The target was Transposase (putative) gypsy type domain-containing protein from Helianthus annuus.

Target sequence: MAEPSNPHNVEGENPEQPVAAADEDEDDDGGAPGGGLPVLKWSKGHFKILMTSIHMADEWGATYPQEGDTGADAPAGYITLWAEFFNDGNLRLPVTVFVAEVLEYYHLHISQLSPFGMFRIRNFEYTFRAHGLDVTVENFRRFYQLTVNTGFFSFNQRHGSLKLMTPPKGLTQWKRKIFYVKACAVHANMTFRNVNAGVTGEDIPVATAKTVDWFSRLRPIELKKLDNNQLWVL

Starting minibinder sequence: KKITIRAAIDRDGRITGAIISDDDDEDDDVVVFDENKDGKFTPVDFEDDGKELTPAQEAALDAFLAAYKARYA

Computed backbone of the complex, before any changes:
């Protein structure tokens, strides 16, 4: 009796069921009633502490918003980012080539990502680099798929893929913790994607002999449970 | 209640500011800075209510700074 191989779970071109984005996105994100961007709510003191802690370079012009600003109020030549991109998403500026390639591939503006989405991009980048593996959008797509929740894009782990890291929990009020940087800090060919068009499932890239080989080695390494920081020690 | 301290450390390894938290509500945090670079950390009211450290928070900050200096200075 033949053992079934790992099933490729693509039956009849079904749209991928939304993995409950709520499992990785917390409800109290600070969102405004009616789906608009919420007004600024974090102190200039917290902003200054963050900029110092991440060694934000002066050349990116990080700017604390004016009272009453929302994420839509970035000055000309500036873009909106959120504190949790850096605290939990592990973003640093300028963005890496890989971050830029992900934004370009999915036709996203960086301000459309949730911090959970940023976390998946950055931690994939660190994990693959730490294992000496190719950090490519093609390989990223083997683990993650684009999703949208409450006006922001993110990435859900594909069913049956290896769990590379434990995602952060409870990014409370993150939508209110806004600041601005010069657009040149993100030198990517970005476009604004329609958040209301929804997201459908996408095919997993065709495996190659090289990727099958890498995933065999990666999977034995990942059989041990790893937390967010242990990947760099392994 | 446990007091948590998160320090901002500049490129020279000096603590320049800290967030002192004793609950989960960030609105209750006290943010302090060493504005004069003399090791004296004072609350700074940018656009917040201008919160002051309680004696317990002050003791925790002093202990934190002393431990940091002993380990890394």
């Amino acid at each position: 009796m033949a053992e079934p191989s790992n099933p490729h779970n693509v039956e009849g071109e079904n749209p991928e069921q939304p993995v409950a984005a709520a499992d990785e996105d917390e409800d109290d994100d600070g969102g405004a009633p009616g789906g608009g961007l919420p007004v600024l709510k974090w102190s200039k003191g917290h902003f200054k502490i963050l900029m110092t802690s991440i060694h934000m370079a002066d050349e990116w012009g990080a700017t604390y918003p004016q009272e009453g600003d929302t994420g839509a109020d970035a000055p000309a030549g500036y873009i909106t980012l959120w504190a949790e991109f850096f605290n939990d998403g592990n973003l640093r500026l300028p963005v890496t080539v890989f971050v830029a390639e992900v934004l370009e591939y999915y036709h996203l503006h960086i301000s459309q990502l949730s911090p959970f989405g940023m976390f998946r991009i950055r931690n994939f980048e660190y994990t693959f680099r730490a294992h000496g593996l190719d950090v490519t959008v093609e390989n990223f797509r083997r683990f993650y798929q684009l999703t949208v929740n409450t006006g922001f894009f993110s990435f859900n782990q594909r069913h049956g893929s290896l769990k590379l890291m434990t995602p952060p929990k409870g990014l409370t009020q993150w939508k209110r913790k806004i600041f601005y940087v010069k657009a040149c800090a993100v030198h990517a060919n970005m476009t604004f994607r329609n958040v209301n068009a929804g997201v459908t499932g996408e095919d997993i890239p065709v495996a190659t002999a090289k990727t099958v080989d890498w995933f065999s080695r990666l999977r034995p390494i990942e059989l041990k449970k790893l937390d967010n920081n242990q990947l760099w020690v392994l | 209640k446990k007091i948590t301290i998160r320090a901002a450390i500049d490129r020279d390894g000096r603590i320049t500011g800290a967030i002192i938290s004793d609950d989960d509500d960030e609105d209750d945090d006290v943010v302090v800075f060493d504005e004069n670079k003399d090791g004296k950390f004072t609350p700074v009211d940018f656009e917040d209510d201008g919160k002051e450290l309680t004696p317990a928070q002050e003791a925790a900050l002093d202990a934190f700074l002393a431990a940091y200096k002993a380990r890394y200075a």

All structures and outcomes described here were computed predictions, and none came from a binding experiment.

The first variant carried p.Ala7Pro, in the binder's first strand, where alanine made no consistent contact with the target. The modelled interface improved, and this variant became the parent sequence. Pro7 lay only at the edge of contact with target Ser53, which explained little of the gain. Because proline restricts backbone rotation, it may have held this segment in a suitable shape.

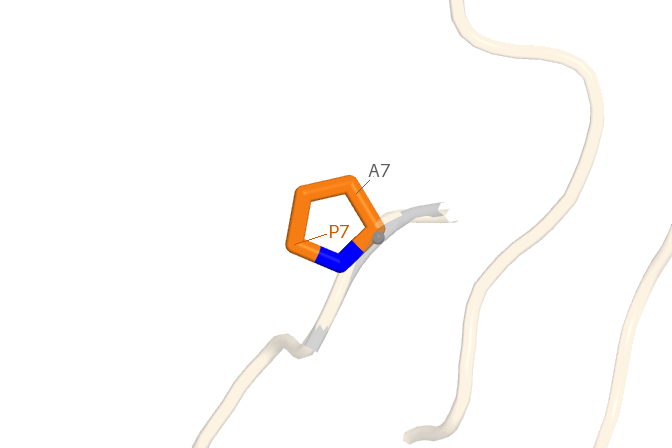
Binder mutation p.Ala7Pro, with no target residue near enough to draw; in the close-ups, the old side chain is gray, the new one orange and target residues blue. In every panel, a dashed line is a polar contact in that particular model; the text follows the consensus of the predictions, so the two can differ.

The mutation p.Phe46Gln replaced a binder loop residue that rested against Lys44 and Gly45 in a target helix. It was predicted to be harmless but brought no gain, so the parent sequence was kept. Gln46 had no persistent target contact, suggesting that the aromatic packing here was dispensable when the rest of the interface was intact.

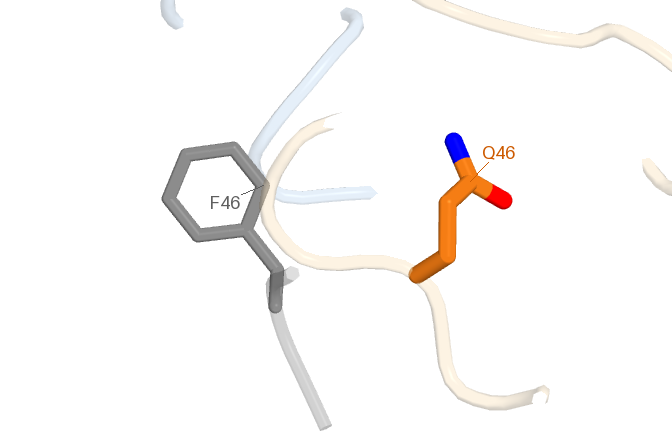
Binder mutation p.Phe46Gln, with the old binder laid onto the new pose and no target residue near enough to draw.

In p.Asp10Met/p.Phe46Gln, the same substitution was paired with one at binder Asp10, a loop residue that grazed target Thr52 and His55. Predicted affinity fell, and the pair was not retained. Neither new residue engaged the target steadily, and the binder shifted. Its Ile9 now leaned on target Ile49 and Thr52, and its Val44 on target Gly45. However, binder Ala8 left target Thr52, and the backbone-mediated hydrogen bonds from binder Ile9 and Arg11 to target His55 disappeared. Since p.Phe46Gln alone had been neutral, the methionine, by itself or in combination, was the likely cause.

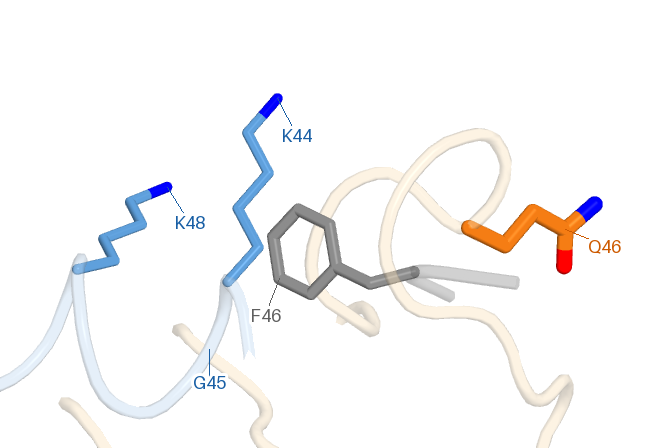
The p.Phe46Gln mutation of the double variant, shown with target Lys44, Gly45 and Lys48.

Binder Asp29, a loop residue that lay against target His46 and hydrogen-bonded to it, was changed by p.Asp29Val. The mutation was predicted to be very harmful and was discarded. No reliable binding arrangement emerged. Valine has no side-chain group that can form a hydrogen bond, so loss of the polar pairing with the histidine was a plausible reason.

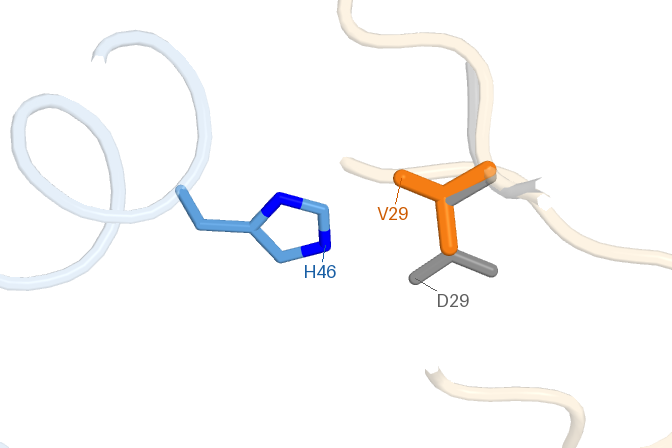
Binder mutation p.Asp29Val beside target His46, with the variant laid onto the parent's pose.

The variant p.Asp29Thr put a hydroxyl-bearing residue in place of the same partner of target His46. Predicted affinity was far lower than that of the parent sequence, which stayed in place. The binder again could not be positioned with confidence. Hydrogen-bonding capacity alone therefore seemed insufficient, and the charge or shape of aspartate probably mattered.

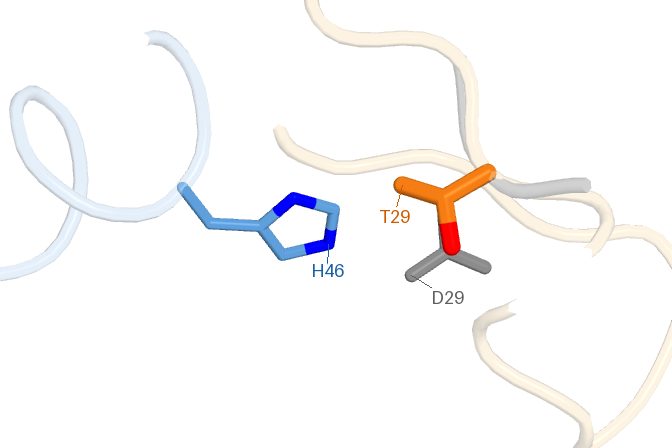
Binder mutation p.Asp29Thr beside target His46, with the variant laid onto the parent's pose.

The pair p.Arg11Tyr/p.Phe33Tyr altered two parts of the binder. Arg11, in a loop, lay along target His55 and hydrogen-bonded to its backbone, while Phe33, in the third strand, covered target Lys48 and Ile49. The modelled interface deteriorated severely, and neither mutation was kept. With no dependable complex to inspect, their effects could not be separated. Loss of the arginine's reach or a hydroxyl introduced into a nonpolar contact could each have contributed.

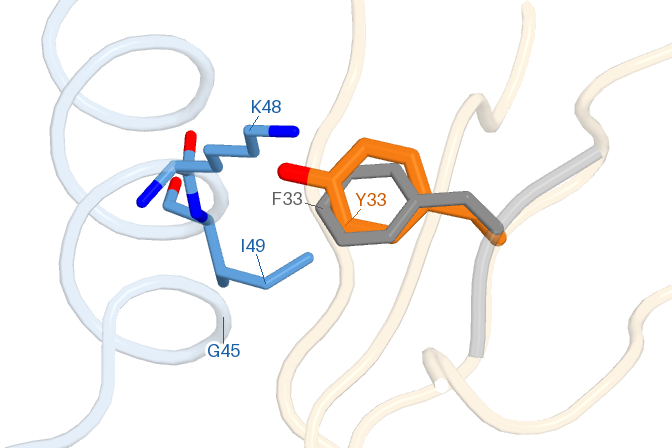
The p.Phe33Tyr mutation of the double variant, shown with target Gly45, Lys48 and Ile49.

With p.Asp27Gln, a neutral amide replaced a binder loop residue that formed a salt bridge with target Lys41. Predicted affinity was essentially unchanged, and the parent sequence was retained. Gln27 still rested against the lysine, without the charge pairing. The salt bridge apparently contributed little, as is common for ion pairs that compete with water.

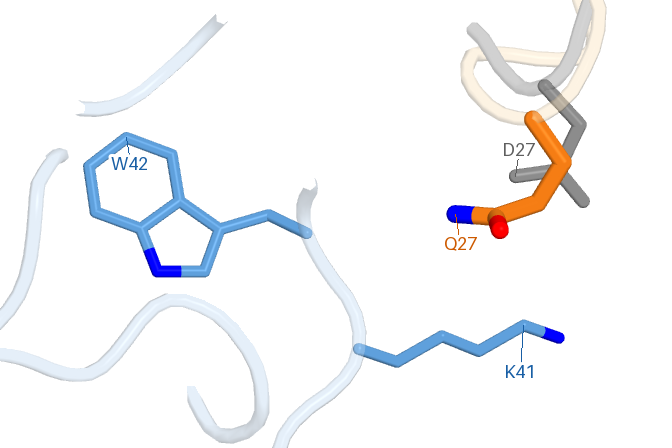
Binder mutation p.Asp27Gln, shown with target Lys41 and Trp42.

The mutation p.Phe33His exchanged the binder ring that covered target Lys48 and Ile49 for an imidazole. Predicted affinity fell steeply, and the variant was set aside. It yielded no trustworthy placement on the target. Histidine is smaller and more polar than phenylalanine, and probably matched the isoleucine and the hydrocarbon stem of the lysine poorly. The earlier tyrosine variant was consistent with this preference for a nonpolar ring, although its second mutation limited the comparison.

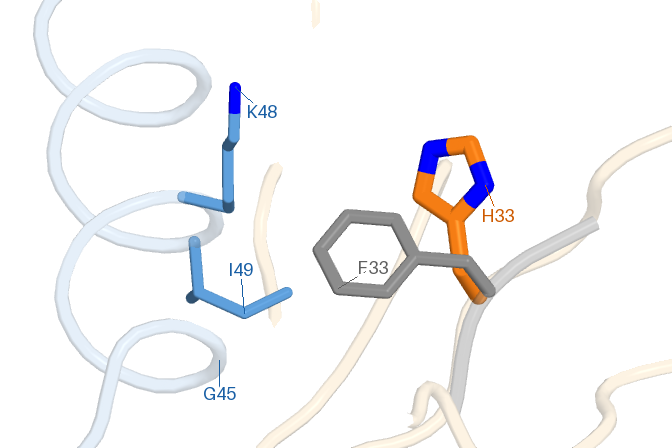
Binder mutation p.Phe33His, shown with target Gly45, Lys48 and Ile49.

In p.Asp27Tyr, the binder's salt-bridge partner for target Lys41 became aromatic. This was predicted to be harmful, so Asp27 remained. Tyr27 lay against the lysine, as glutamine had, and the contacts did not account for the difference between them. Because glutamine had also removed the charge, the bulk or rigidity of the ring was the more likely problem.

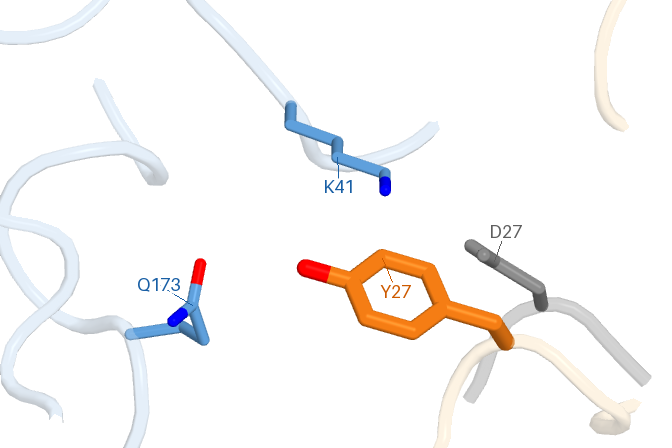
Binder mutation p.Asp27Tyr, shown with target Lys41 and Gln173.

Ala8, in the binder's first strand, sat against target Ile49 and Thr52 and was replaced in p.Ala8Arg. Predicted affinity was much lower, and the mutation was dropped. No credible complex was obtained. A long, charged side chain probably could not fit where a methyl group had met the target helix.

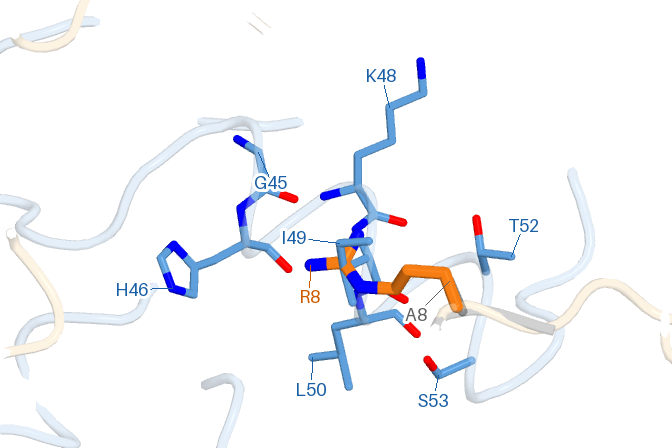
Binder mutation p.Ala8Arg, with the variant laid onto the parent's pose, among target Gly45, His46, Lys48, Ile49, Leu50, Thr52 and Ser53.

The variant p.Ala8Gly/p.Glu47Asp removed that methyl group from its place against target Ile49 and Thr52, and shortened a binder loop residue with no lasting target contact. Predicted affinity rose, and both mutations joined Pro7 in the parent sequence. Gly8 only brushed target Ile49, Thr52 and Ser53, while Asp47 came to rest on target Ser43. Binder Pro7 gained a backbone hydrogen bond to target Ser53, and binder Phe33 extended its packing to target Gly45. Glycine may have let the strand settle closer to the helix, but neither mutation was tested alone, so the gain belonged to the pair.

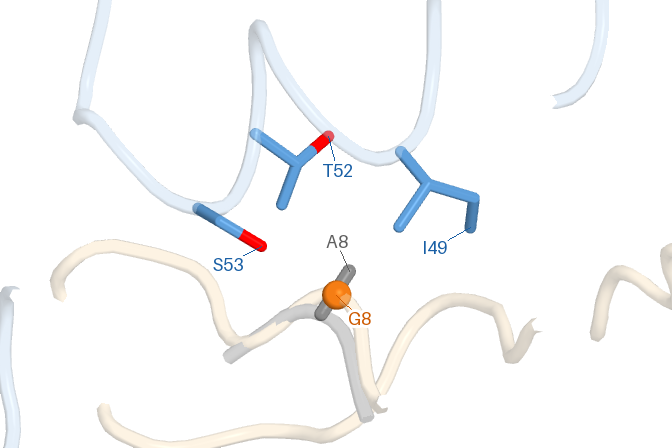
The p.Ala8Gly mutation of the double variant, shown with target Ile49, Thr52 and Ser53.

The mutation p.Asp29Asn converted the binder carboxylate that hydrogen-bonded to target His46 into an amide. The modelled interface deteriorated sharply, and the parent sequence was unchanged. The binder's position on the target became uncertain. Asparagine nearly matches aspartate in size and shape, so this result, together with those for valine and threonine, pointed to a need for the charged carboxylate itself.

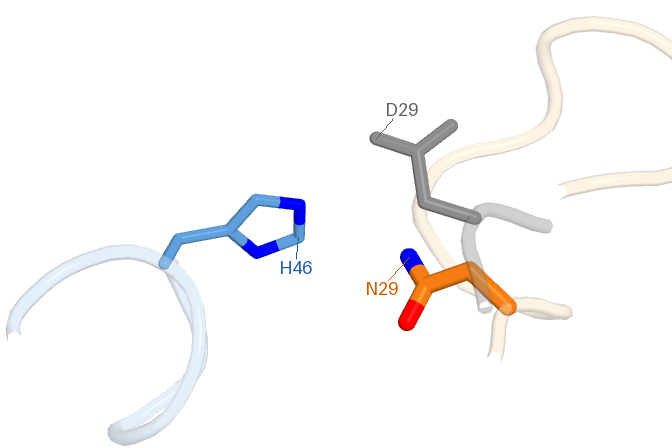
Binder mutation p.Asp29Asn beside target His46.

In p.Pro7Asp/p.Asp29Glu, the binder's contact with target His46 was lengthened by a methylene group, and the proline whose backbone bonded to target Ser53 became acidic. The combination was predicted to be strongly harmful and was not adopted. The binder took up a different pose, with Asp7 only skimming target His46 and Glu29 only skimming target Gly45. Keeping a negative charge at position 29 was thus not enough in this variant. Glutamate may have been too long, but removal of the proline could equally have been responsible.

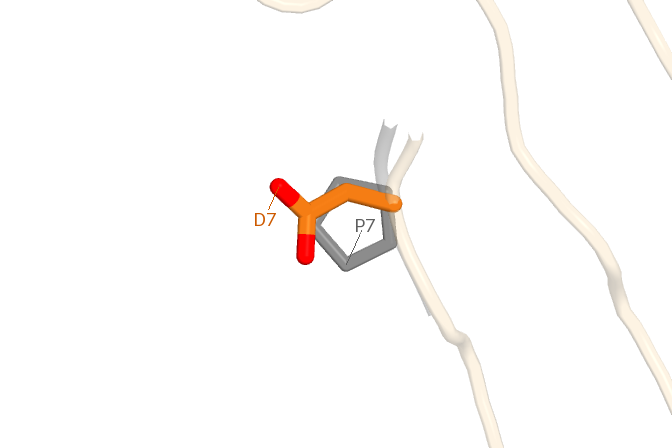
The p.Pro7Asp mutation of the double variant, with the old binder laid onto the new pose and no target residue near enough to draw.

Binder Glu26, which formed a salt bridge from its loop to target Lys177, had its charge reversed by p.Glu26Lys. Predicted affinity fell far below that of the parent sequence, and the glutamate was kept. The prediction settled on no convincing pose. Attraction to the target lysine had probably given way to repulsion, although without a neutral substitution the value of the salt bridge itself remained unknown.

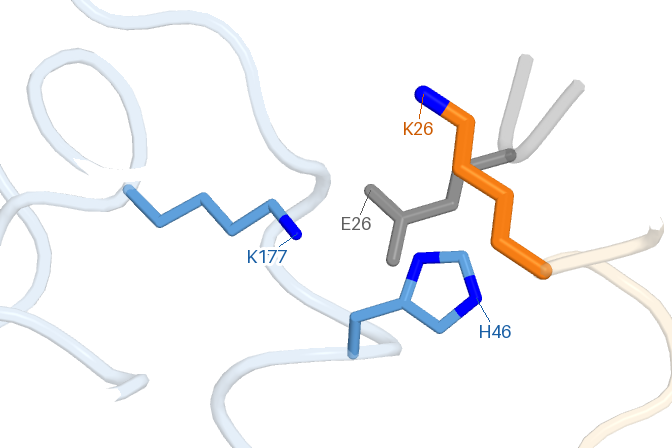
Binder mutation p.Glu26Lys, shown with target His46 and Lys177.

The variant p.Asp10Thr changed the binder loop residue that lightly touched target Thr52 and His55. It was predicted to be helpful and became the new parent sequence. Thr10 made the same marginal contacts, and binder Arg11 lost its hydrogen bond to the backbone of target His55, so the contacts did not explain the improvement. Given the earlier methionine variant, removal of charge seemed an incomplete explanation. A compact polar residue may simply have suited the loop.

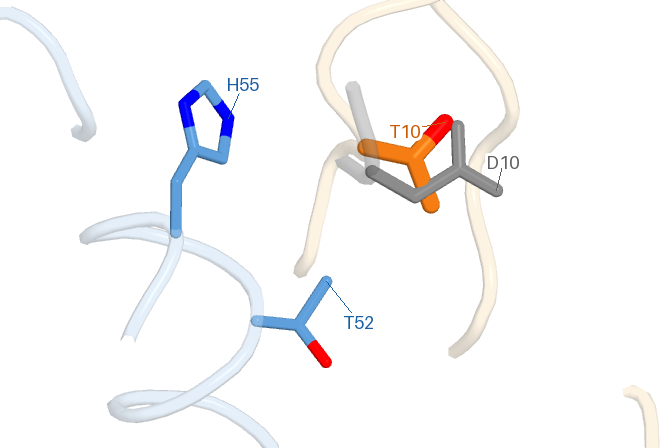
Binder mutation p.Asp10Thr, shown with target Thr52 and His55.

The mutation p.Ile5Val trimmed a residue in the binder's first strand that made only glancing contact with target Leu231 and Trp232. Predicted affinity was markedly lower, and the variant was not carried forward. No well-defined complex was found. Such slight contacts did not readily explain so large an effect, and the isoleucine may also have supported the binder's own fold.

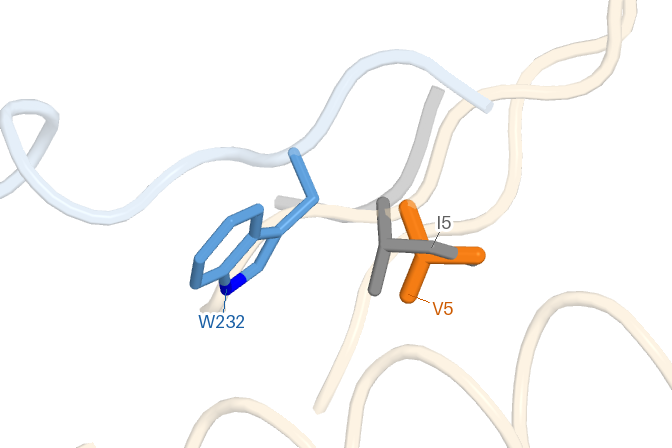
Binder mutation p.Ile5Val near target Trp232, with the variant laid onto the parent's pose.

The pair p.Lys2Ile/p.Pro7Phe replaced a binder loop lysine with no regular target contact, along with the proline that lay against target Leu231 and bonded through its backbone to target Ser53. The modelled interface deteriorated greatly, and the parent sequence stood. Ile2 made no steady contact either, and Phe7 kept the backbone bond but lost the packing against the leucine. The pose shifted, bringing binder Thr16 onto target Thr52. Loss of proline's compact, rigid ring was a plausible cause, though an effect of Ile2 could not be excluded.

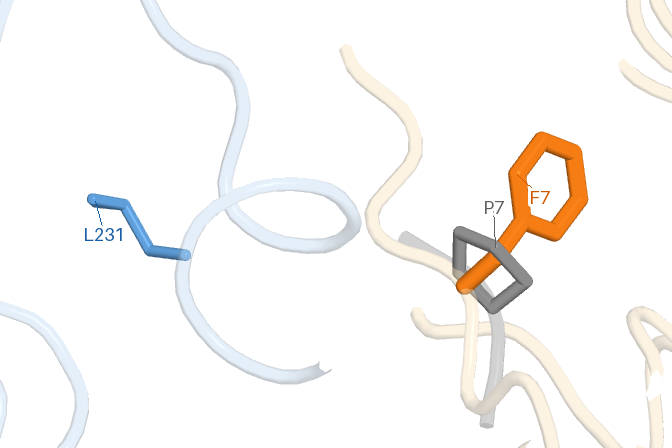
The p.Pro7Phe mutation of the double variant, shown with target Leu231.

The best design overall carried p.Ala7Pro/p.Ala8Gly/p.Asp10Thr/p.Glu47Asp. Its predicted affinity was far higher than that of the starting design, and its interface was modelled with confidence.

Final sequence: KKITIRPGITRDGRITGAIISDDDDEDDDVVVFDENKDGKFTPVDFDDDGKELTPAQEAALDAFLAAYKARYA

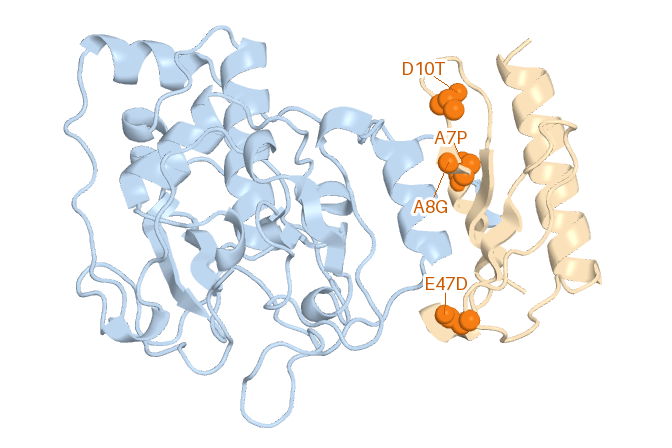
The whole final complex, with the target in pale blue, the binder in pale orange and the side chains that differ from the start as orange spheres.

Overall, the predictions favored a binder that covered the target helix around Gly45, His46, Lys48 and Ile49 with nonpolar side chains. Binder Ile19, Val31 and Phe33 supplied this surface from the strands, although the first two were never varied. Binder Phe46 added packing but could be exchanged for glutamine alone without predicted loss. The clearest polar preferences were for Asp29 opposite target His46 and for Glu26, rather than a positive residue, opposite target Lys177. Facing target Lys41, position 27 accepted aspartate or glutamine.

Along the binder's first strand, the predictions favored the full isoleucine side chain at position 5, proline at 7 and a small residue at 8, where glycine was beneficial together with Asp47. In this arrangement, the backbones of binder Pro7 and Ile9 hydrogen-bonded to target Ser53 and His55, respectively. Threonine was preferred at position 10, next to Arg11, which rested on target His55. The changes to avoid, according to the predictions, were a long, charged residue at 8, a more polar ring at 33, tyrosine at 27, charge reversal at 26 and loss of the aspartate at 29.